The starting design is an antibody Fv that sits across strands, loops and a stretch of helix of its target, an HTH domain-containing protein from Treponema.

Target sequence: MGNKRLSLSNYRRALQIDELIAAEKYPNVAFLMQKFECSEATVLRAIETLRNDFGAEILYDRSRKGYYYAEPHFRLIASFTTEKQIIAAHLMTNLLKVVKDTPIYNQAIEVYKSL

Starting design: VH: EVKLVESGGGLVKLGGSLKLSCAASGFTFSEYSMSWVRQTPEKRLELVAAINSDGDRTYYPDTVKGLFTISRDNAKNTLYLQMSRLKSEDTALYYCTRGLRGRPLVSRFDYWGQGTSVTVSS VL: DIVLTQSTSSLSASLGDRVTITCRASQDGYDQLSWYQQRPDGTVKLLIYYAKRLNSGVPSRFSGSGSGTDYSLTITNLEQEDIATYFCQQYDGPEGWTFGGGTKLEIK

In silico complex, binder last:
């Protein structure tokens, strides 16, 4: 296991996975590998990020062959479902609250400052 | 301080019936799925019943289906297991367990009671 | 359908040791694996979930590792209170579940 600090690209993938799961798309590993053009290990690290850093109760359903949330209304960031620039700043503020006291906080601050 | 306290175990004859109770406190009982897990004399753990938060969905393994009935009273914060036509194989320590909120009936069990012992004799 | 195998049914170690308990699944459960401690008096506690996540209140000398089908629970600086039987558990859907057979840990 490497450095406990994770890259911002890993958190970006976690946000996109949250969007798919919240929309009840039941994404599986193979689908996410194709969507992100990345390895299986990279997809699994993004799932781990959702579970460990954001506390998501994210489960795999073998019959549906995909991931789902145990609590149907869970969202990684409350305003993540919007695409407006004003909402982008709000999403980043909420992300900073969630990742406070984690290894990625300094990276998240840098992203916020670039908006 | 989540607490789960089982009662109602004891010695029962083959073919008999027994009703177990589990008193829950320290959390909002009506929000959680609940389960009964037993430990056999061989020390194996087996799920024997699960029930969702509203009580309208249940799960039983084939070994006890039609013989055991799980139920809950959310007003009394109490989980029940009605056992019928007991066999020697039903001798075990029976634990009340708390599951997750939401969709899954069975997942990890984050709190366990102390267990209540059931012995089925000939 | 999933079988969990804890190949070591009992092991002995000395206080202060590092011990590792293994659990092998017959199929990938997508890290939906938990570890439980059952003490001799019968009390059961959740130690680890999602294969590696330490449950609240569990000492940091406990850790989980592994993915796919091979998982381990590691205890460092073994203490007398760690005498227990350790079980893994995996589930793979709303109604799927399996427990391992358990590993009894004794202190020499």
């Amino acid at each position: 296991m490497g450095n406990k600090r994770l890259s911002l690209s890993n958190y970006r993938r976690a946000l996109q996975i949250d969007e798919l799961i919240a929309a009840e798309k039941y994404p599986n590993v193979a689908f996410l590998m194709q969507k992100f053009e990345c390895s299986e290990a990279t997809v699994l690290r993004a799932i781990e990020t959702l579970r460990n850093d954001f506390g998501a109760e994210i489960l795999y359903d073998r019959s549906r062959k995909g991931y789902y949330y145990a609590e149907p209304h869970f969202r990684l960031i409350a305003s993540f479902t919007t695409e407006k620039q004003i909402i982008a700043a709000h999403l980043m503020t909420n992300l900073l609250k969630v990742v406070k006291d984690t290894p990625i906080y300094n990276q998240a601050i840098e992203v916020y400052k670039s908006l | 301080e989540v607490k789960l306290v089982e009662s109602g175990g004891g010695l029962v004859k083959l073919g008999g019936s027994l009703k177990l109770s589990c008193a829950a406190s320290g959390f909002t009982f009506s929000e959680y799925s609940m389960s009964w897990v037993r430990q056999t004399p061989e020390k194996r753990l087996e799920l024997v019943a699960a029930i969702n938060s509203d009580g309208d969905r249940t799960y039983y393994p084939d070994t006890v289906k039609g013989l055991f009935t799980i139920s809950r009273d959310n007003a009394k914060n109490t989980l029940y297991l009605q056992m019928s036509r007991l066999k020697s194989e039903d001798t075990a320590l029976y634990y009340c367990t708390r599951g997750l909120r939401g969709r899954p009936l069975v997942s990890r069990f984050d709190y366990w009671g102390q267990g209540t012992s059931v012995t089925v004799s000939s | 359908d999933i079988v969990l195998t804890q190949s070591t049914s009992s092991l002995s170690a000395s206080l202060g040791d590092r011990v590792t308990i293994t659990c092998r699944a017959s199929q990938d459960g997508y890290d939906q694996l938990s570890w439980y401690q059952q003490r001799p008096d019968g009390t059961v506690k959740l130690l680890i979930y999602y294969a590696k996540r330490l449950n609240s209140g569990v000492p940091s000398r406990f850790s989980g590792s592994g993915s796919g089908t091979d998982y381990s629970l590691t205890i460092t600086n073994l203490e007398q209170e760690d005498i227990a039987t350790y079980f893994c558990q995996q589930y793979d859907g709303p109604e799927g579940w399996t427990f391992g057979g358990g590993t009894k840990l004794e202190i020499k």

All structures and binding outcomes here come from computational prediction, not measurement. Residues are numbered sequentially along each chain, not by an antibody scheme.

In CDR-H3, heavy-chain Arg101, Arg103 and Arg108 form salt bridges with target Glu71, Glu24 and Glu57, respectively, while heavy-chain Pro104 rests against target Leu59 and Ala70. The light-chain loops also cover target Leu59 and reach its Arg51, Asn52, Glu57, Tyr60 and Arg62. Each round mutates the parent sequence, meaning the best design so far.

## Round 1: heavy-chain P104N

This mutation replaces the ring lying against target Leu59 and Ala70 with a polar amide. In the modelled complex, the variant binds far less favorably than the parent sequence and is dropped. No reliable pose emerges, but proline plausibly supplies both a nonpolar surface and a constrained loop shape.

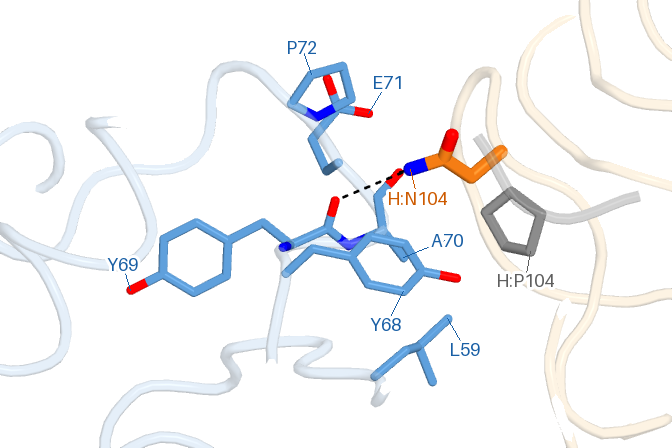
Heavy-chain P104N near target Leu59, Tyr68 and Ala70, with the old side chain gray, the new one orange and target residues blue. These views use one predicted model apiece and draw its polar contacts as dashes; a bond that most other predictions lack is treated as absent in the text.

## Round 2: heavy-chain R101N

Heavy-chain Arg101 lies along target Glu71 and pairs with its charge. The predicted outcome of R101N is a loss of binding, so arginine stays. The variant cannot be placed with confidence; asparagine may be too short, or lack the charge, to engage the glutamate.

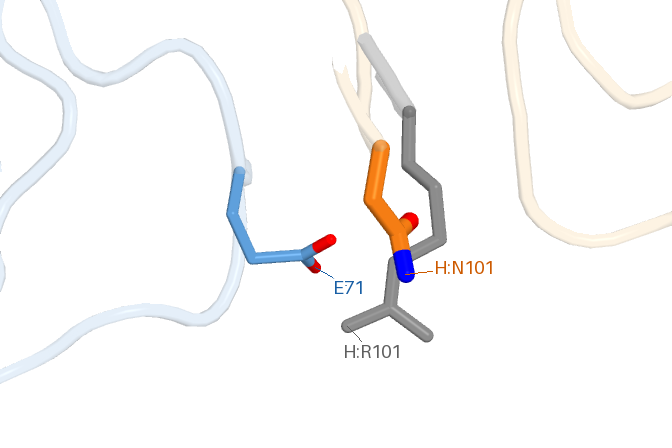
Heavy-chain R101N beside target Glu71.

## Round 3: heavy-chain S33N

Consider S33N, at a CDR-H1 position with no consistent target contact. Relative to the parent sequence, predicted affinity is raised, and the mutation is kept. The asparagine makes no consistent contact either, and light-chain Tyr30 loses its backbone hydrogen bond to target Arg51. The contacts do not explain the gain.

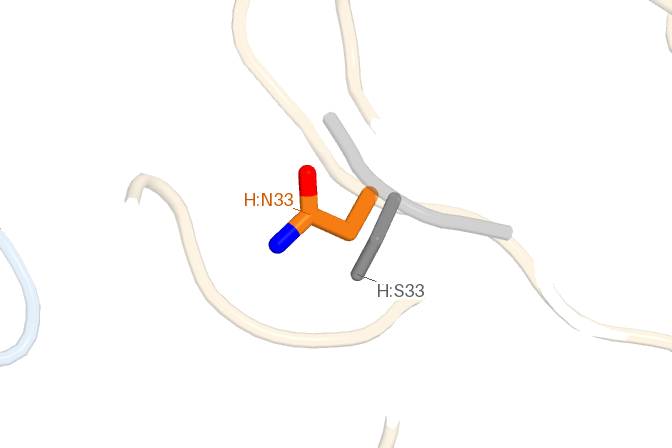
Heavy-chain S33N, with no target residue near enough to draw.

## Round 4: heavy-chain R108S and light-chain Y30A

Heavy-chain Arg108 pairs with target Glu57, and light-chain Tyr30, in CDR-L1, leans on target Tyr60. For this variant, computed binding strength shrinks sharply, and both mutations are discarded. There is no dependable pose to inspect. Removing the charge, the aromatic ring or both could be responsible.

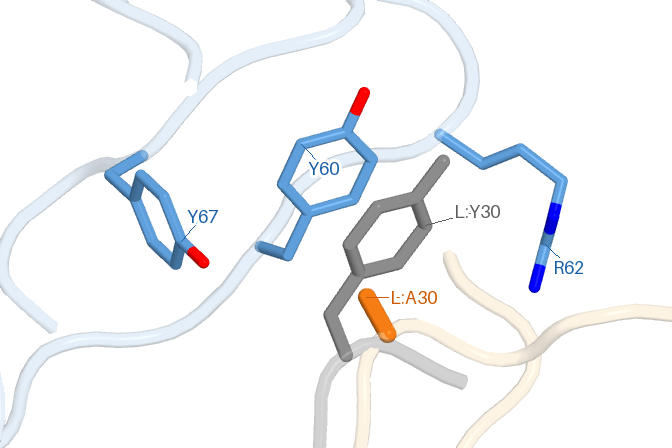
Light-chain Y30A, overlaid on the earlier design's pose, near target Tyr60, Arg62 and Tyr67.

## Round 5: heavy-chain E31I and R103T

Heavy-chain Glu31, in CDR-H1, has no regular target partner. Heavy-chain Arg103 pairs with target Glu24, lies against Tyr68 and Pro72, and hydrogen-bonds to Tyr26 and the backbone of Tyr69 and Ala70. The predicted consequence of these mutations is weakened binding, and neither is kept.

Heavy-chain Ile31 stays out of contact, while Thr103 on the same chain engages only target Tyr68 and Ala70. Losing arginine's reach and charge is the likely cause, though it is not tested alone.

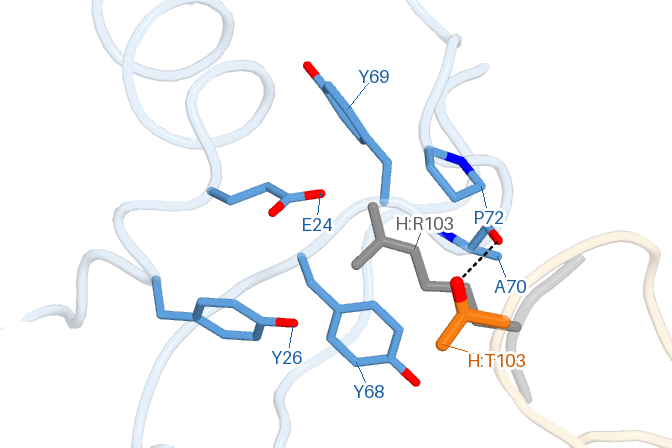
Heavy-chain R103T among target Glu24, Tyr26, Tyr68, Ala70 and Pro72.

## Round 6: heavy-chain P104I and R108K

The proline contacts target Leu59 and Ala70, and the arginine pairs with target Glu57. If you make both mutations, predicted binding goes down steeply, so the parent sequence stands. The variant finds no convincing pose. Preserving nonpolar character and positive charge is apparently not enough, which suggests that shape matters at one or both positions.

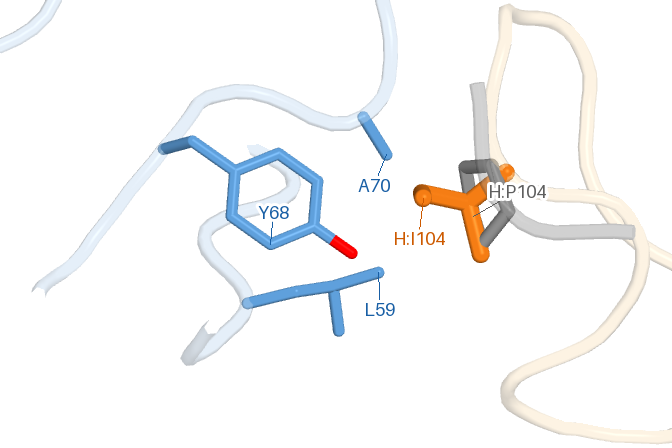
Heavy-chain P104I near target Leu59, Tyr68 and Ala70.

## Round 7: light-chain G29D and R53K

Light-chain Gly29 grazes target Arg62. Light-chain Arg53, in CDR-L2, touches target Asn52 and hydrogen-bonds to the backbone of target Arg51. In the modelled complex, the variant binds more favorably than the parent sequence, and both mutations carry forward.

The new residues make the same contacts as the old, leaving the gain unexplained. Aspartate might attract target Arg62 at a distance, but neither mutation can be credited alone.

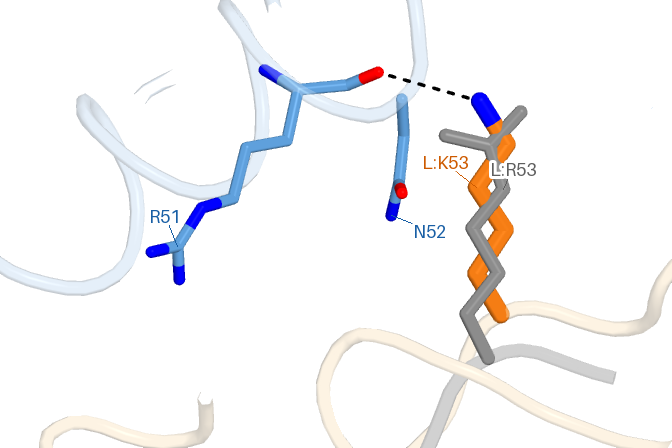
Light-chain R53K beside target Arg51 and Asn52.

## Round 8: heavy-chain R108N and light-chain Q27W

Heavy-chain Arg108 forms the salt bridge to target Glu57, and light-chain Gln27 hydrogen-bonds to target Arg62. The computed outcome for target engagement is a large loss, and the pair is rejected. No trustworthy pose results. Asparagine cannot form the salt bridge and tryptophan lacks glutamine's side-chain oxygen, so either may contribute.

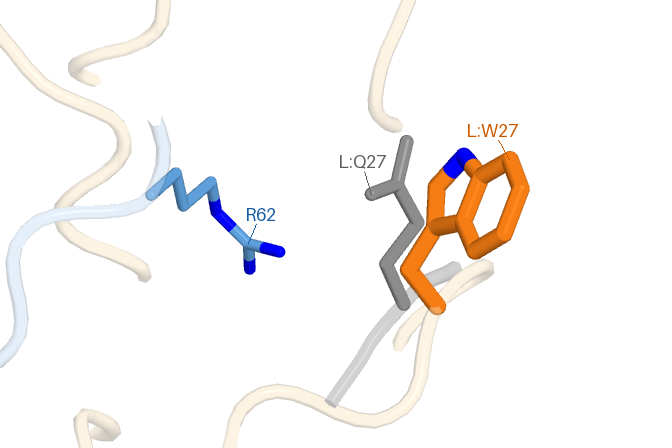
Light-chain Q27W, overlaid on the earlier design's pose, beside target Arg62.

## Round 9: heavy-chain P104T

Consider P104T, which puts a branched, hydroxyl-bearing residue where proline meets target Leu59 and Ala70. Predicted affinity is greatly lowered, so proline remains.

Threonine still touches target Leu59 and adds a hydrogen bond to Tyr68, but loses Ala70. Heavy-chain Arg103 also leaves target Pro72, and light-chain Lys53 loses its bond to the target Arg51 backbone. These wider changes fit the idea that proline holds the loop in a useful shape.

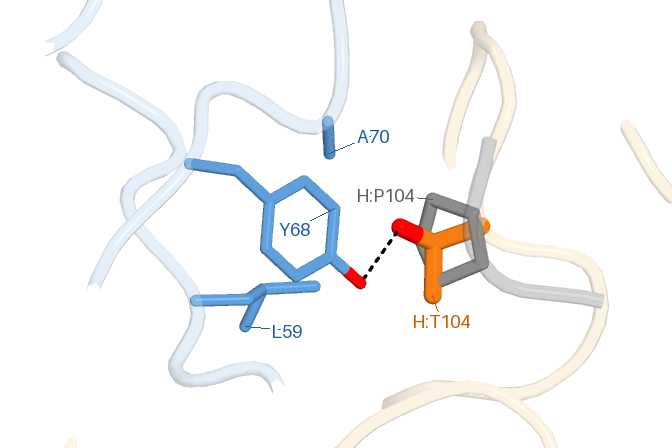
Heavy-chain P104T near target Leu59, Tyr68 and Ala70.

## Round 10: light-chain D31S and D92S

Light-chain Asp31 brushes target Arg51, while light-chain Asp92, in CDR-L3, lies against target Arg62 in a salt bridge. For the double serine variant, predicted binding strength grows, and it becomes the parent sequence.

Light-chain Ser31 still only brushes target Arg51, and light-chain Ser92 hydrogen-bonds to target Arg62 through both backbone and side chain. Elsewhere in the light chain, Gln32 gains a hydrogen bond to target Arg51 and Lys52 meets target Glu48, while Lys53 gives up its bond to the target Arg51 backbone. The rearranged contacts may outweigh the lost salt bridge, though each serine's share is unknown.

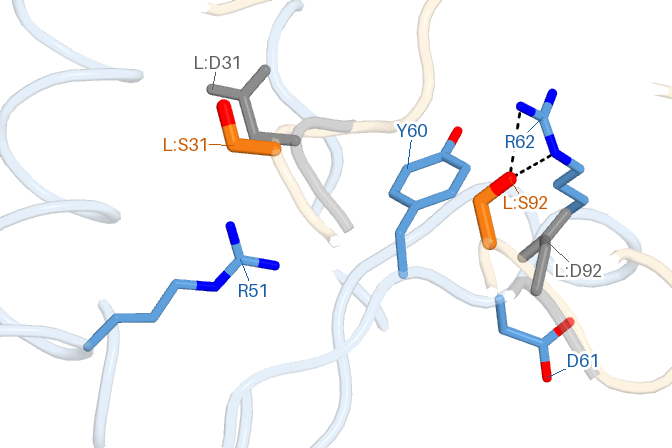
Light-chain D92S and D31S with target Arg51, Tyr60, Asp61 and Arg62.

## Round 11: heavy-chain P104A and light-chain K53Y

Heavy-chain Pro104 rests on target Leu59 and Ala70; light-chain Lys53 now touches target Asn52 and bonds to its backbone. The modelled consequence of the two mutations is greatly weakened binding, and both are dropped.

Alanine only skims target Leu59, Tyr68 and Ala70. Tyrosine lies against target Glu48, Arg51 and Asn52 without lysine's hydrogen bond. Heavy-chain Leu100 reaches target Glu57, but light-chain Tyr30 and Gln32 lose their bonds to target Arg51. Rounds 1 and 9 make proline's removal the likelier cause, without clearing tyrosine.

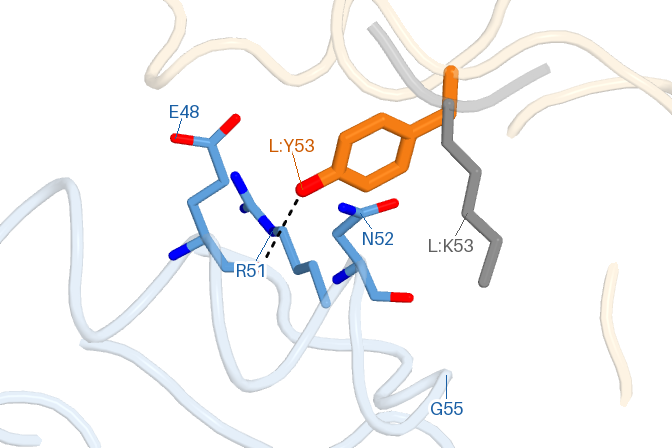
Light-chain K53Y near target Glu48, Arg51 and Asn52.

## Round 12: heavy-chain N52S and R101K

Heavy-chain Asn52, in CDR-H2, makes no lasting contact, whereas heavy-chain Arg101 pairs with target Glu71. If you make these mutations, predicted binding roughly stays put, and the parent sequence is retained.

Serine finds no partner, and lysine lies along target Glu71 without a salt bridge. Heavy-chain Arg103 gains a hydrogen bond to target Tyr26, while light-chain Tyr50 and Lys52 lose their packing against target Leu59 and Glu48, respectively. Together with round 2, this suggests that a long, positive side chain suffices at heavy-chain position 101.

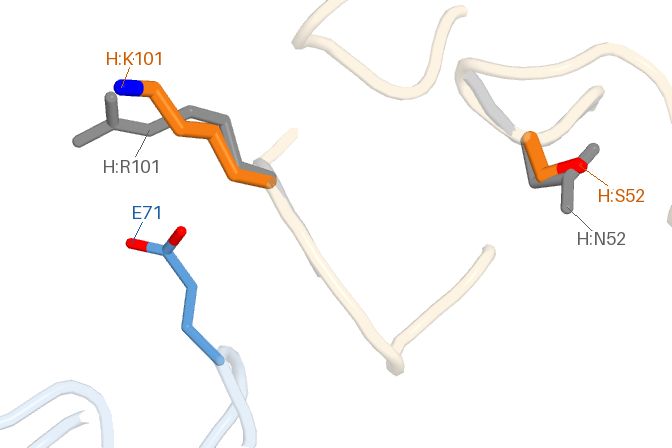
Heavy-chain R101K and N52S, with target Glu71.

## Round 13: heavy-chain N52S and light-chain G93S

Neither heavy-chain Asn52 nor light-chain Gly93, in CDR-L3, regularly contacts the target. The predicted outcome is essentially no change, and neither mutation is adopted. Heavy-chain Ser52 remains unengaged. Light-chain Ser93 forms a backbone-to-backbone hydrogen bond with target Arg62 as neighboring Ser92 loses its own backbone bond, perhaps an even trade. Light-chain Lys52 also stops resting against target Glu48.

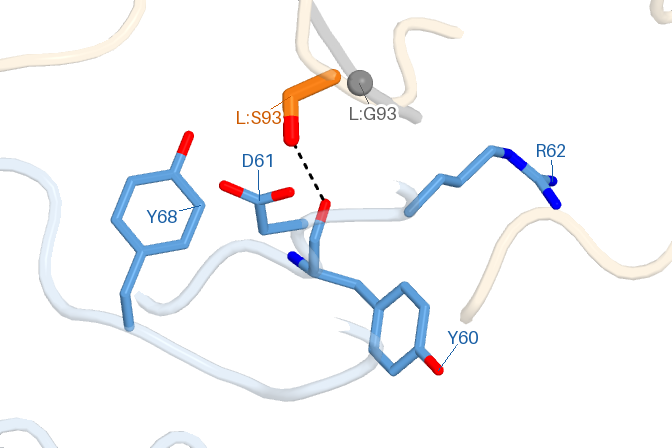
Light-chain G93S near target Tyr60, Asp61, Arg62 and Tyr68.

## Round 14: light-chain G93S

Here the noncontacting glycine is mutated alone. In the modelled complex, the variant binds about as favorably as the parent sequence, which stays. Serine makes only glancing contact with target Arg62, and light-chain Pro94 replaces light-chain Ile2 against that arginine. Again, the exchanges seem to cancel.

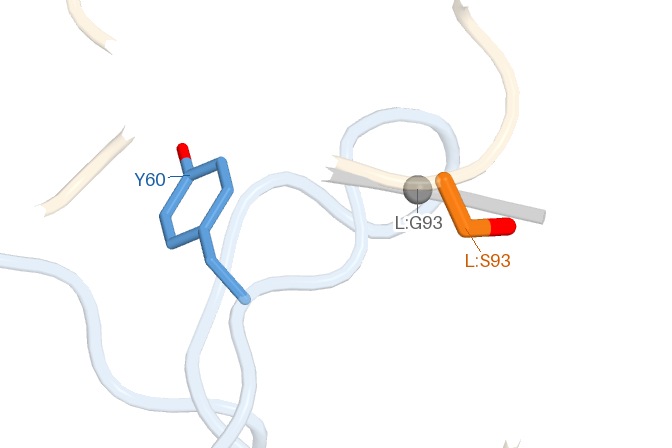
Light-chain G93S near target Tyr60.

## Round 15: heavy-chain R103V and light-chain D28W

Consider mutating heavy-chain Arg103, which spans target Glu24, Tyr68, Tyr69, Ala70 and Pro72, along with light-chain Asp28, whose backbone bonds to target Arg62. Predicted affinity is greatly lowered, and both mutations are rejected.

Tryptophan preserves the backbone bond. Valine keeps target Tyr68, Ala70 and Pro72 but loses the Glu24 salt bridge and Tyr69 backbone bond. Contacts also shift at light-chain Lys52, Lys53 and Ser92. As in round 5, arginine's polar tip appears important, although tryptophan may share the blame.

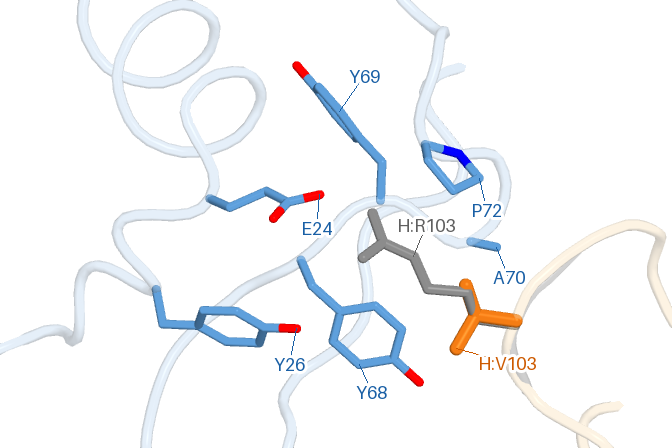
Heavy-chain R103V among target Glu24, Tyr68, Tyr69, Ala70 and Pro72.

## What the target wants

The best design carries heavy-chain S33N and light-chain G29D, D31S, R53K and D92S. It is predicted to bind far better than the start, with moderate confidence in the modelled interface.

Final design: VH: EVKLVESGGGLVKLGGSLKLSCAASGFTFSEYNMSWVRQTPEKRLELVAAINSDGDRTYYPDTVKGLFTISRDNAKNTLYLQMSRLKSEDTALYYCTRGLRGRPLVSRFDYWGQGTSVTVSS VL: DIVLTQSTSSLSASLGDRVTITCRASQDDYSQLSWYQQRPDGTVKLLIYYAKKLNSGVPSRFSGSGSGTDYSLTITNLEQEDIATYFCQQYSGPEGWTFGGGTKLEIK

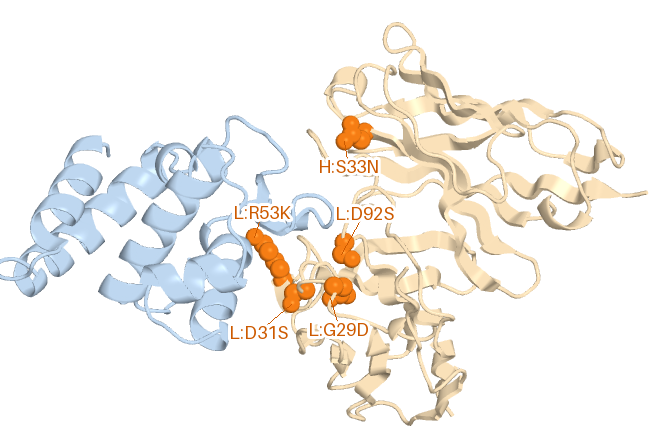
The whole final complex, with the target pale blue, the binder pale orange and side chains that differ from the start as orange spheres.

The predictions favor a CDR-H3 with proline at heavy-chain position 104, against target Leu59 and Ala70, and long, positive side chains facing the target's glutamates. Heavy-chain position 101 appears to accept arginine or lysine. Arginine is the safest choice at heavy-chain 103 and 108, although both are mutated only alongside other positions.

In the favored light chain, Tyr30, Gln32, Tyr50 and Tyr91 cover target Leu59 and Tyr60. Light-chain Lys52 and Lys53 meet the target helix, while light-chain Gln27, Ser92 and the Asp28 backbone hydrogen-bond to target Arg62, which seems not to require a salt bridge.

The predictions argue against replacing the CDR-H3 proline or trading that loop's arginines for short, neutral residues. They favor keeping this core and making modest polar changes around it.